The target is a bacterial aldo/keto reductase family protein.

Target sequence: MKKRKIGAARLEVSAVGYGCMGLSHGYGEAPDKNEAIRLMKQVYELGCNFFDTAEGYSAGANEELVGEGIAPFRQEIILATKFVIHPDEEVSTIPQLMKAVETHLDASLKRLNTDYIDLYYQLLLSDETF

Starting nanobody, numbered sequentially along the chain: QVKLEESGGGLVQAGGSLRLSCAASERTFGILFAAWFRQAPGAEREFVAVIFWRGGSTYYADSVKGRFTISRDNAKVTVYLQMNNLKREDTAVYFCAVIELLVTRGGLERIEYWGQGTQVTVSS

Here is the predicted structure of the unmutated complex.
């Protein structure tokens, strides 16, 4: 059984990581797209190699924005995103649960315009509501 | 190699309670979820409960809803199953499983770890 140490790189980067929620957060008017993209590039050039988004941020628009912004340096960074399984989804068996996770993942990959994600996990409900 | 070890099984009278534990032999950070399954003699292994490791959402088979509670301790890399109001139908070998999910350019890779099982016997 192959074992993988997924977190070691995240632990090393957590002090420099960048949370992307605020780039498209709906407290009011959305930030200018060009400004958000410029900011992501600036953060990367300052040495941040960890970007963290979620499918629930701005109803998927955050992932789309992040995907566009990181595209020039996608292979140089660690990308994390998160899924939320809605209460009305039927997940009463492991196959149903895995199908649900895979469906959410496929949608996130499409919005992010990438074929891989370095960290992928369930979004905490408290994170979703802030 | 990660190994899972279940404990806490045994003989209990109907209406009683047991708490199962499943400890991982070494730390891993890539856990997507952990689950309990059970297998009665002559039956197929069936799903009991699952918990998403980081988010903490839980799902249960209809037959155990309201009676069983799955939980975990991230620091100990340990999964628990609190079983209350046990019935004869709950008699089975209980297995824990841990699922890691890797999203690579080569595709989605699922890594499964299984314990050897612990016997739960519910007497009348």
């Amino acid at each position: 059984m192959k074992k993988r140490k997924i977190g070691a790189a995240r632990l090393e980067v957590s002090a420099v990581g960048y949370g992307c929620m605020g780039l498209s957060h709906g407290y009011g008017e959305a930030p200018d797209k060009n400004e958000a993209i410029r900011l992501m590039k600036q953060v990367y050039e300052l040495g941040c190699n960890f970007f963290d988004t979620a499918e629930g941020y701005s109803a998927g628009a955050n992932e789309e924005l992040v995907g566009e912004g990181i595209a020039p340096f996608r292979q140089e960074i660690i990308l994390a995103t998160k899924f939320v399984i809605h209460p009305d989804e039927e997940v009463s068996t492991i196959p149903q649960l895995m199908k649900a996770v895979e469906t959410h993942l496929d949608a996130s990959l499409k919005r992010l315009n990438t074929d891989y994600i370095d960290l992928y996990y369930q979004l905490l409900l408290s994170d979703e509501t802030f | 190699q990660v190994k899972l070890e279940e404990s806490g099984g045994g003989l209990v009278q109907a209406g009683g309670s047991l708490r199962l534990s499943c400890a991982a032999s070494e730390r891993t950070f890539g856990i997507l979820f952990a689950a309990w399954f059970r297998q009665a003699p002559g039956a197929e292994r069936e799903f009991v409960a699952v918990i998403f490791w980081r988010g903490g959402s839980t799902y249960y088979a209809d037959s155990v809803k309201g009676r069983f509670t799955i939980s975990r301790d991230n620091a100990k890399v340990t999964v628990y199953l609190q079983m209350n109001n046990l019935k004869r139908e709950d008699t089975a070998v209980y297995f824990c499983a841990v699922i890691e999910l890797l999203v690579t350019r080569g595709g989605l890779e699922r890594i499964e770890y299984w314990g050897q099982g612990t016997q739960v016997t519910v007497s009348s």

All structures and binding outcomes here are computer predictions, not measurements.

The first design changes the nanobody's Val103 to Tyr in CDR3. The starting nanobody has no reliable placement on the target, so Val103 has no known partners. The variant is predicted to bind more weakly, and the start remains the current lead. The tyrosine version finds no settled position either, which leaves no contacts to explain the difference.

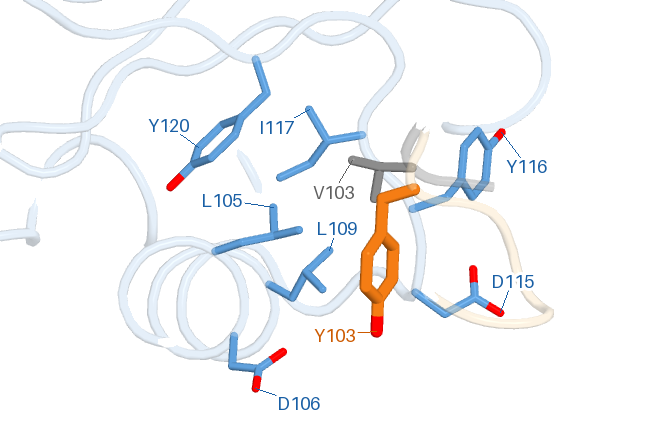
Val103 to Tyr near target Leu105, Leu109, Tyr116 and Ile117, with the old side chain in gray, the new one in orange and target residues in blue. Each close-up shows one of several predicted models, with close polar atoms joined by dashes; the discussion ignores those that don't recur across predictions.

The second design mutates Gly30 to His in CDR1, again at a position with no assignable contacts. It is predicted to bind much more tightly and becomes the current lead. The nanobody now takes a defined position, yet His30 only grazes target Asp118. So light a contact hardly explains the gain; replacing a flexible glycine may instead help set the loop's shape.

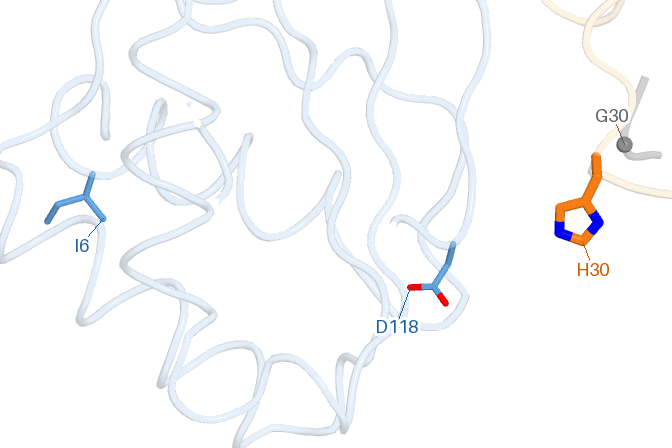
Gly30 to His, with target Ile6 and Asp118.

Next, Tyr59 to Arg in CDR2 is combined with Val103 to Ile. In the current lead, Tyr59 rests against target Val91 and Leu97. Val103 sits among target Leu105, Leu109, Tyr116 and Ile117, and shares a backbone hydrogen bond with Ile117. The pair is predicted to bind much more weakly and is dropped.

The nanobody shifts, rearranging contacts around target Ile94 and losing the hydrogen bond from its Ser57 to the backbone of target Gln122. Arg59 meets target Pro87 and Val91 and bonds to the Glu89 backbone, but leaves Leu97. Ile103 touches target Leu105, Tyr116 and Tyr120, giving up Leu109 and the Ile117 bond. Either mutation could be responsible.

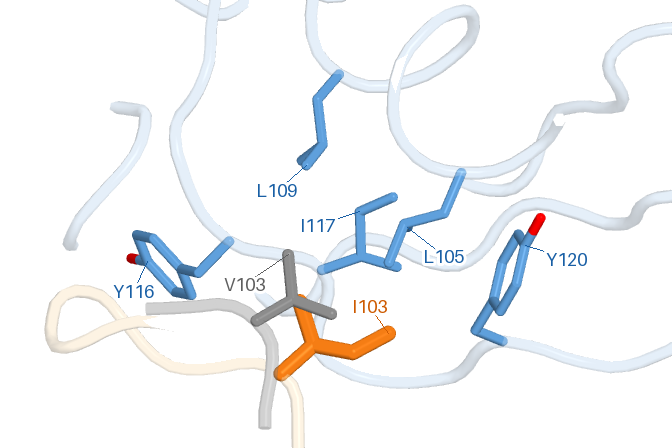
Val103 to Ile, with target Leu105, Leu109, Tyr116, Ile117 and Tyr120.

The fourth design pairs Phe29 to Arg in CDR1 with Gly56 to Ala in CDR2. Phe29 just brushes target Leu119, while Gly56 makes a backbone hydrogen bond to target Gln122. Predicted binding is far weaker, so neither is kept. The complex no longer has a dependable arrangement. A charge beside leucine may be unwelcome, or the loop may need glycine's backbone freedom, but the two effects cannot be separated.

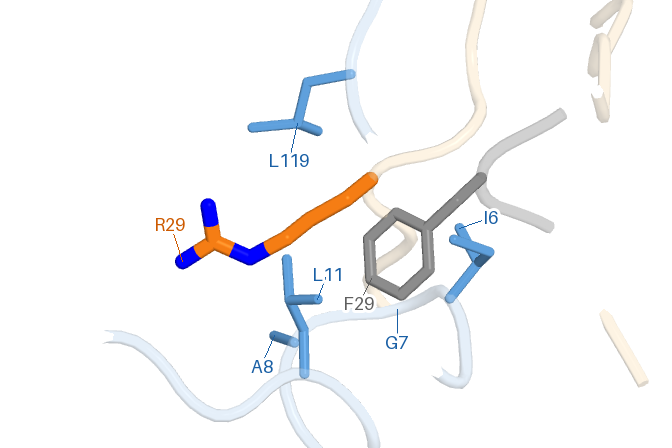
Phe29 to Arg, with target Ile6, Gly7, Ala8, Leu11 and Leu119.

Ile31 to Phe alters a CDR1 residue that has no consistent contact with the target. This design is predicted to bind more tightly and takes over as the current lead. Phe31 makes no lasting contact either, and the neighboring Leu32 loses touch with target Val101. The contacts do not account for the improvement, which may come from packing within the nanobody.

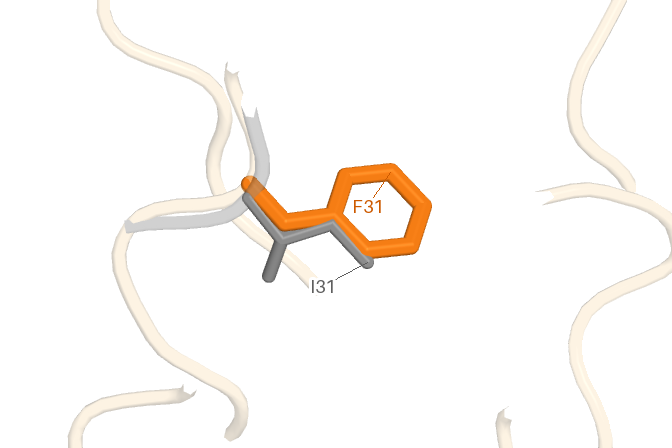
Ile31 to Phe, with the old nanobody laid onto the new pose and no target residue close enough to draw.

The sixth design changes Arg110 to Ile in CDR3. The arginine lies along target Met98 and forms a salt bridge with target Glu102. With isoleucine, the nanobody is predicted to bind much more weakly, and Arg110 stays. The variant cannot be placed with confidence. Arginine probably suits this spot by offering both a long aliphatic stem and a positive tip, whereas isoleucine is short and uncharged.

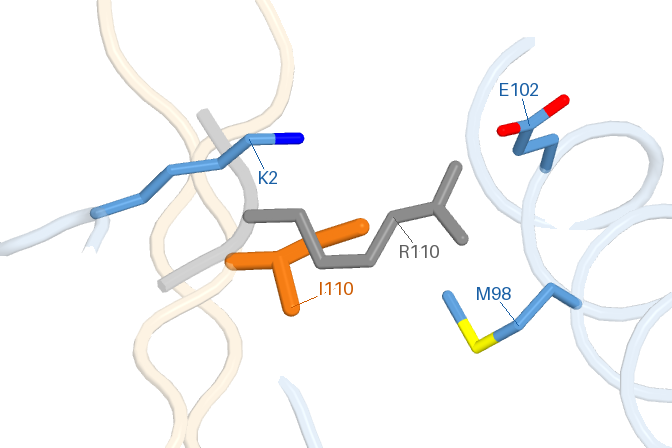
Arg110 to Ile, with target Lys2, Met98 and Glu102.

Phe52 to Glu in CDR2 then comes together with Tyr113 to Leu in CDR3. Phe52 nestles among target Phe83, Ile85, Leu97, Val101 and Gln122, while Tyr113 has no regular partner on the target. The combination is predicted to bind far more weakly and is discarded. No reliable binding mode remains. Putting a carboxylate into a mostly hydrophobic site is the likelier cause, though a contribution from Leu113 cannot be excluded.

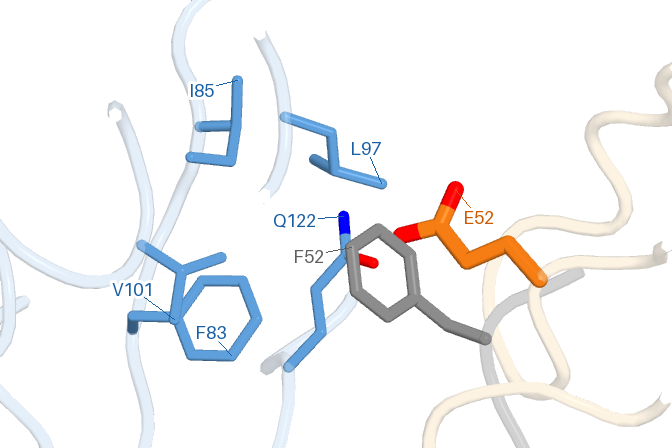
Phe52 to Glu, with target Phe83, Ile85, Leu97, Val101 and Gln122.

The eighth design mutates Phe29 to Pro, where the phenylalanine only skims target Leu119. Tighter binding is predicted, making this the current lead. Pro29 settles against target Gly7 and Leu119. Its compact, nonpolar ring seems to fit this surface better than the larger aromatic one, and it may also stiffen CDR1.

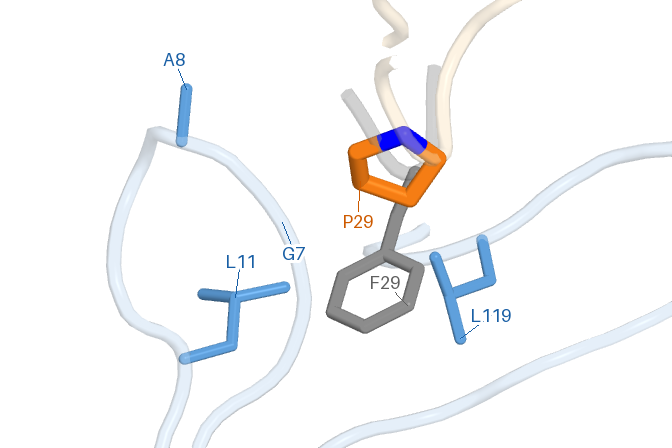
Phe29 to Pro, with target Gly7, Ala8, Leu11 and Leu119.

Val103 to Met replaces the valine that contacts target Leu105, Leu109, Tyr116 and Ile117 and pairs with the Ile117 backbone. The design is predicted to bind much more weakly, so valine is retained. Met103 still reaches Leu105, Leu109 and Tyr116, but both the packing and the hydrogen bond with Ile117 disappear. The nanobody's Leu101 also comes away from target Tyr120. A longer side chain probably holds the two backbones apart, which would fit the loss of the same bond in the isoleucine design.

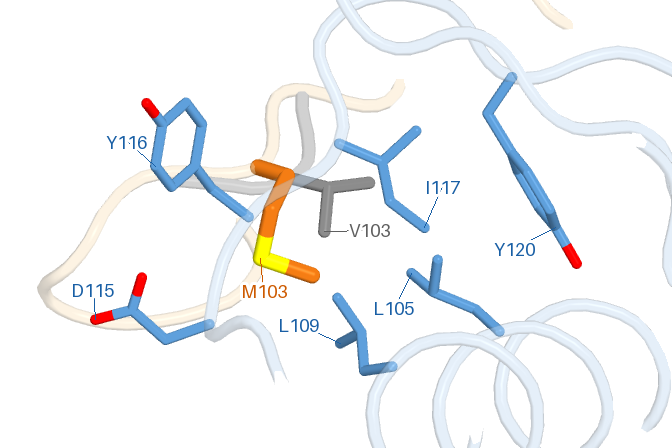
Val103 to Met, with target Leu105, Leu109, Tyr116, Ile117 and Tyr120.

The tenth design makes the single mutation Tyr59 to Thr, exchanging the ring that leans on target Val91 and Leu97. It too is predicted to bind far more weakly and is set aside. Thr59 makes only glancing contact with target Val91 and Ser92, and the backbone bond between the nanobody's Gly56 and target Gln122 is lost. Like arginine earlier, threonine misses Leu97, suggesting that a broad ring is needed to cover this patch and steady CDR2.

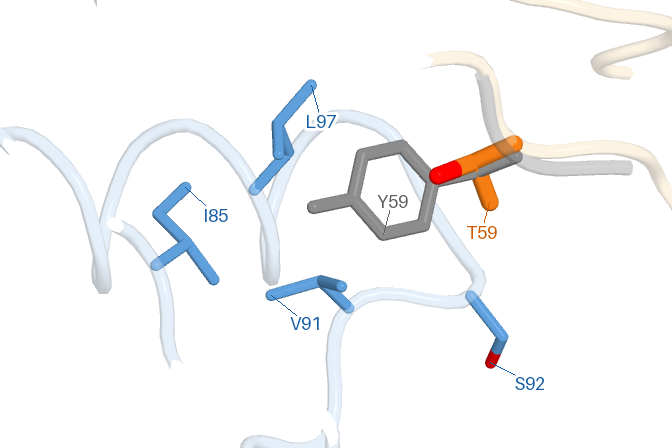
Tyr59 to Thr, with target Ile85, Val91, Ser92 and Leu97.

The following design combines Phe33 to Tyr in CDR1 with Leu108 to Pro in CDR3. Phe33 covers target Ile94, Leu97 and Met98, and Leu108 lies against target Glu102 and Leu105. Together they are predicted to bind more tightly, and both enter the current lead. Tyr33 keeps the same partners, Pro108 keeps only Leu105, and the nanobody's Val103 gains contact with target Tyr120. Proline may hold CDR3 in a better shape, but neither mutation is tested alone, so the gain belongs to the pair.

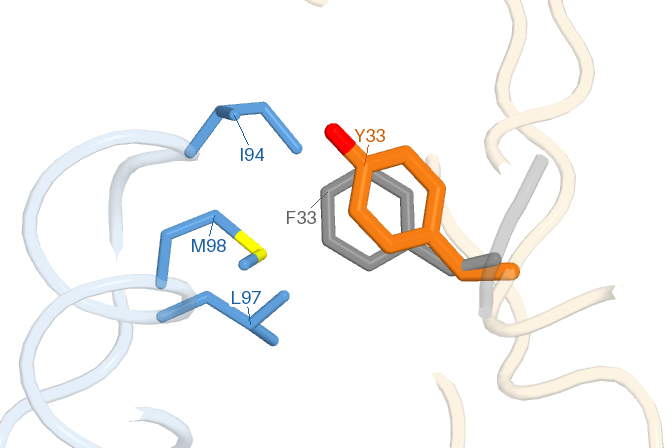
Phe33 to Tyr, with target Ile94, Leu97 and Met98.

The twelfth design changes Tyr33 to Pro, at the ring now spanning target Ile94, Leu97 and Met98. The prediction is for much weaker binding, and the tyrosine stays. The nanobody loses its defined placement. Phenylalanine and tyrosine can both spread across this helical surface, whereas proline is probably too small and may distort the backbone.

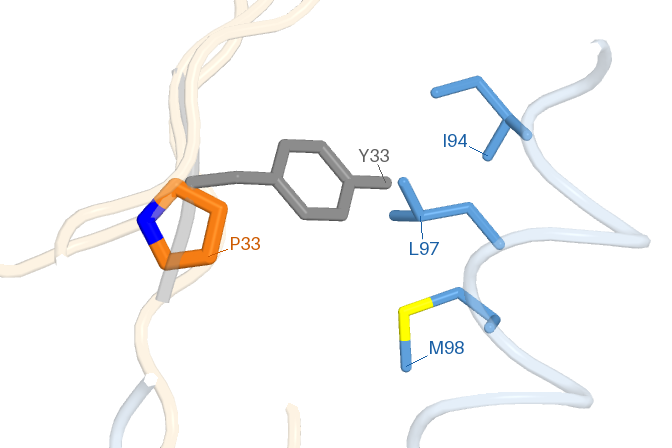
Tyr33 to Pro laid onto the earlier design's pose, with target Ile94, Leu97 and Met98.

Ser57 to Gly alters a CDR2 residue that holds target Gln122 through both backbone and side-chain hydrogen bonding. This design is predicted to bind about as tightly as the current lead, which stays in place. Gly57 preserves the backbone bond and gives up the other, so the serine hydroxyl appears to add little.

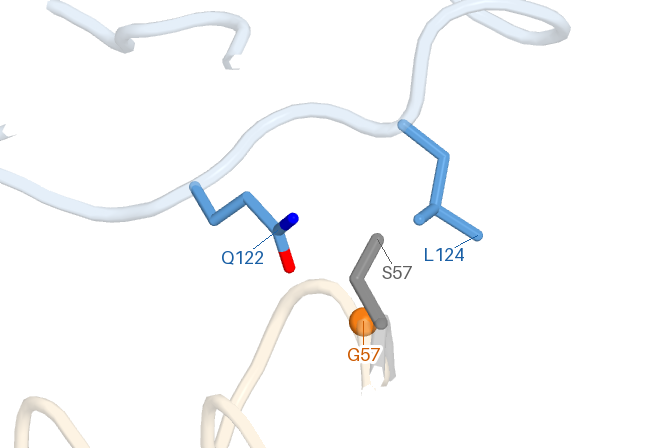
Ser57 to Gly, with target Gln122 and Leu124.

The fourteenth design joins Pro29 to Glu with Gly55 to Met in CDR2. Pro29 sits against target Leu119, and Gly55 lightly touches target Gln122 and Leu124. It is predicted to bind much more weakly, and neither mutation is carried forward. Glu29 scarcely reaches Leu119. Met55 makes close contact with target Leu123 and Leu124, but the nanobody's Gly56 and Ser57 lose their backbone bonds to Gln122. The new packing may pull CDR2 out of position, although the charge at 29 could also contribute.

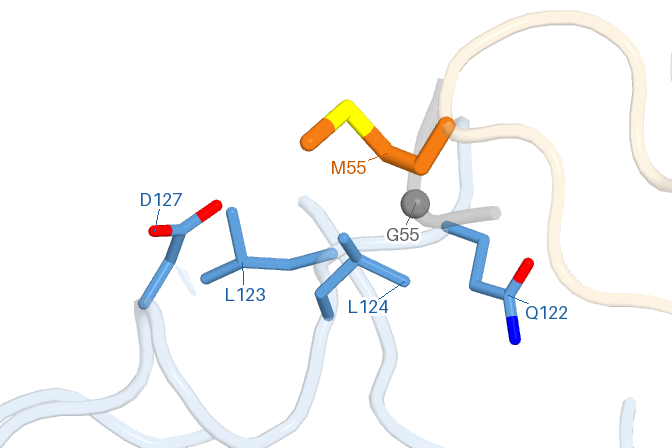
Gly55 to Met, with target Gln122, Leu123, Leu124 and Asp127.

Phe52 to Lys replaces the ring surrounded by target Phe83, Ile85, Leu97, Val101 and Gln122. The variant is predicted to bind far more weakly, so Phe52 is kept. As in the glutamate design, no trustworthy placement emerges. Here the mutation stands alone, supporting the inference that this site favors a large nonpolar group over a charge.

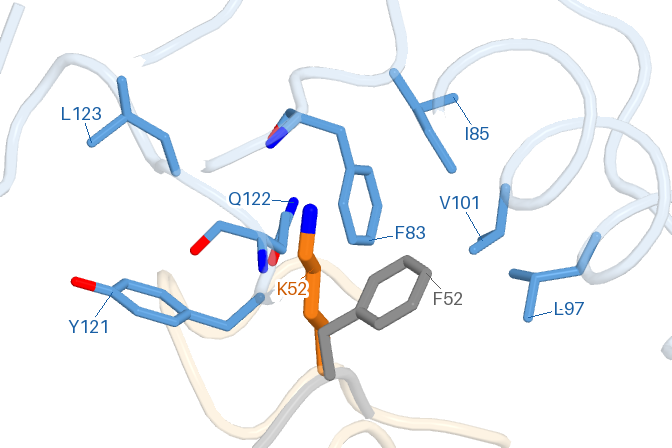
Phe52 to Lys laid onto the earlier design's pose, with target Phe83, Ile85, Leu97, Val101 and Gln122.

The sixteenth design mutates Val50 to Lys in CDR2, where the valine presses against target Ile94. Predicted binding is again much weaker, and the current lead is unchanged. The complex has no well-defined arrangement. A long, charged side chain probably cannot be accommodated in this close hydrophobic contact.

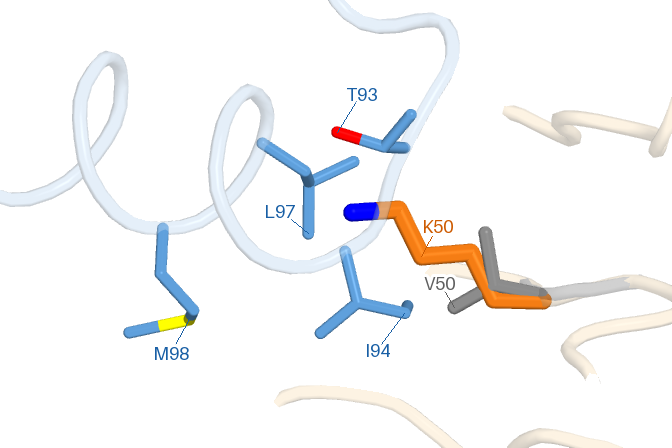
Val50 to Lys laid onto the earlier design's pose, with target Thr93, Ile94, Leu97 and Met98.

The best design overall is the eleventh, carrying Phe29 to Pro, Gly30 to His, Ile31 to Phe, Phe33 to Tyr and Leu108 to Pro. It is predicted to bind much more tightly than the start, with a confidently modelled interface.

Final sequence: QVKLEESGGGLVQAGGSLRLSCAASERTPHFLYAAWFRQAPGAEREFVAVIFWRGGSTYYADSVKGRFTISRDNAKVTVYLQMNNLKREDTAVYFCAVIELLVTRGGPERIEYWGQGTQVTVSS

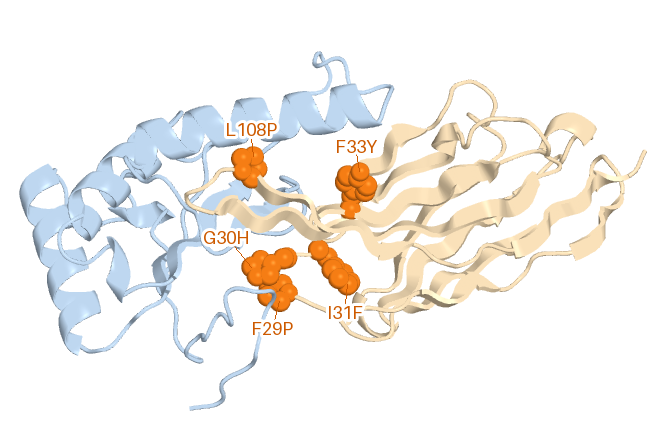
The whole final complex, with the target in pale blue, the nanobody in pale orange and side chains that differ from the start as orange spheres.

For this target, the predictions favor nonpolar coverage of the surface around its Phe83, Ile85, Val91, Ile94, Leu97, Met98 and Val101. The nanobody supplies aromatic rings at 33, 52 and 59 and a small hydrophobic residue at 50, supported by Leu32 and framework Phe47. Charges at 50 or 52, proline at 33 and threonine at 59 are all disfavored.

Backbone hydrogen bonds also appear to matter. Nanobody positions 56 and 57 hold target Gln122, with serine or glycine accepted at 57. Keeping glycine at 55 and 56 is the cautious choice, although each is changed only alongside another mutation. Valine at 103 fits among target Leu105, Leu109, Tyr116 and Tyr120 while pairing with the Ile117 backbone, and every design with a larger residue there is predicted to bind more weakly.

In the rest of CDR3, the predictions favor arginine at 110 beside target Met98, although its earlier salt bridge to Glu102 is not seen in the final model. The nanobody's Arg105 forms a salt bridge with target Asp115, untested by mutation, and its Pro108 meets target Leu105. In CDR1 they favor proline at 29 against target Leu119, followed by histidine and phenylalanine, which probably help through loop shape more than through direct contact.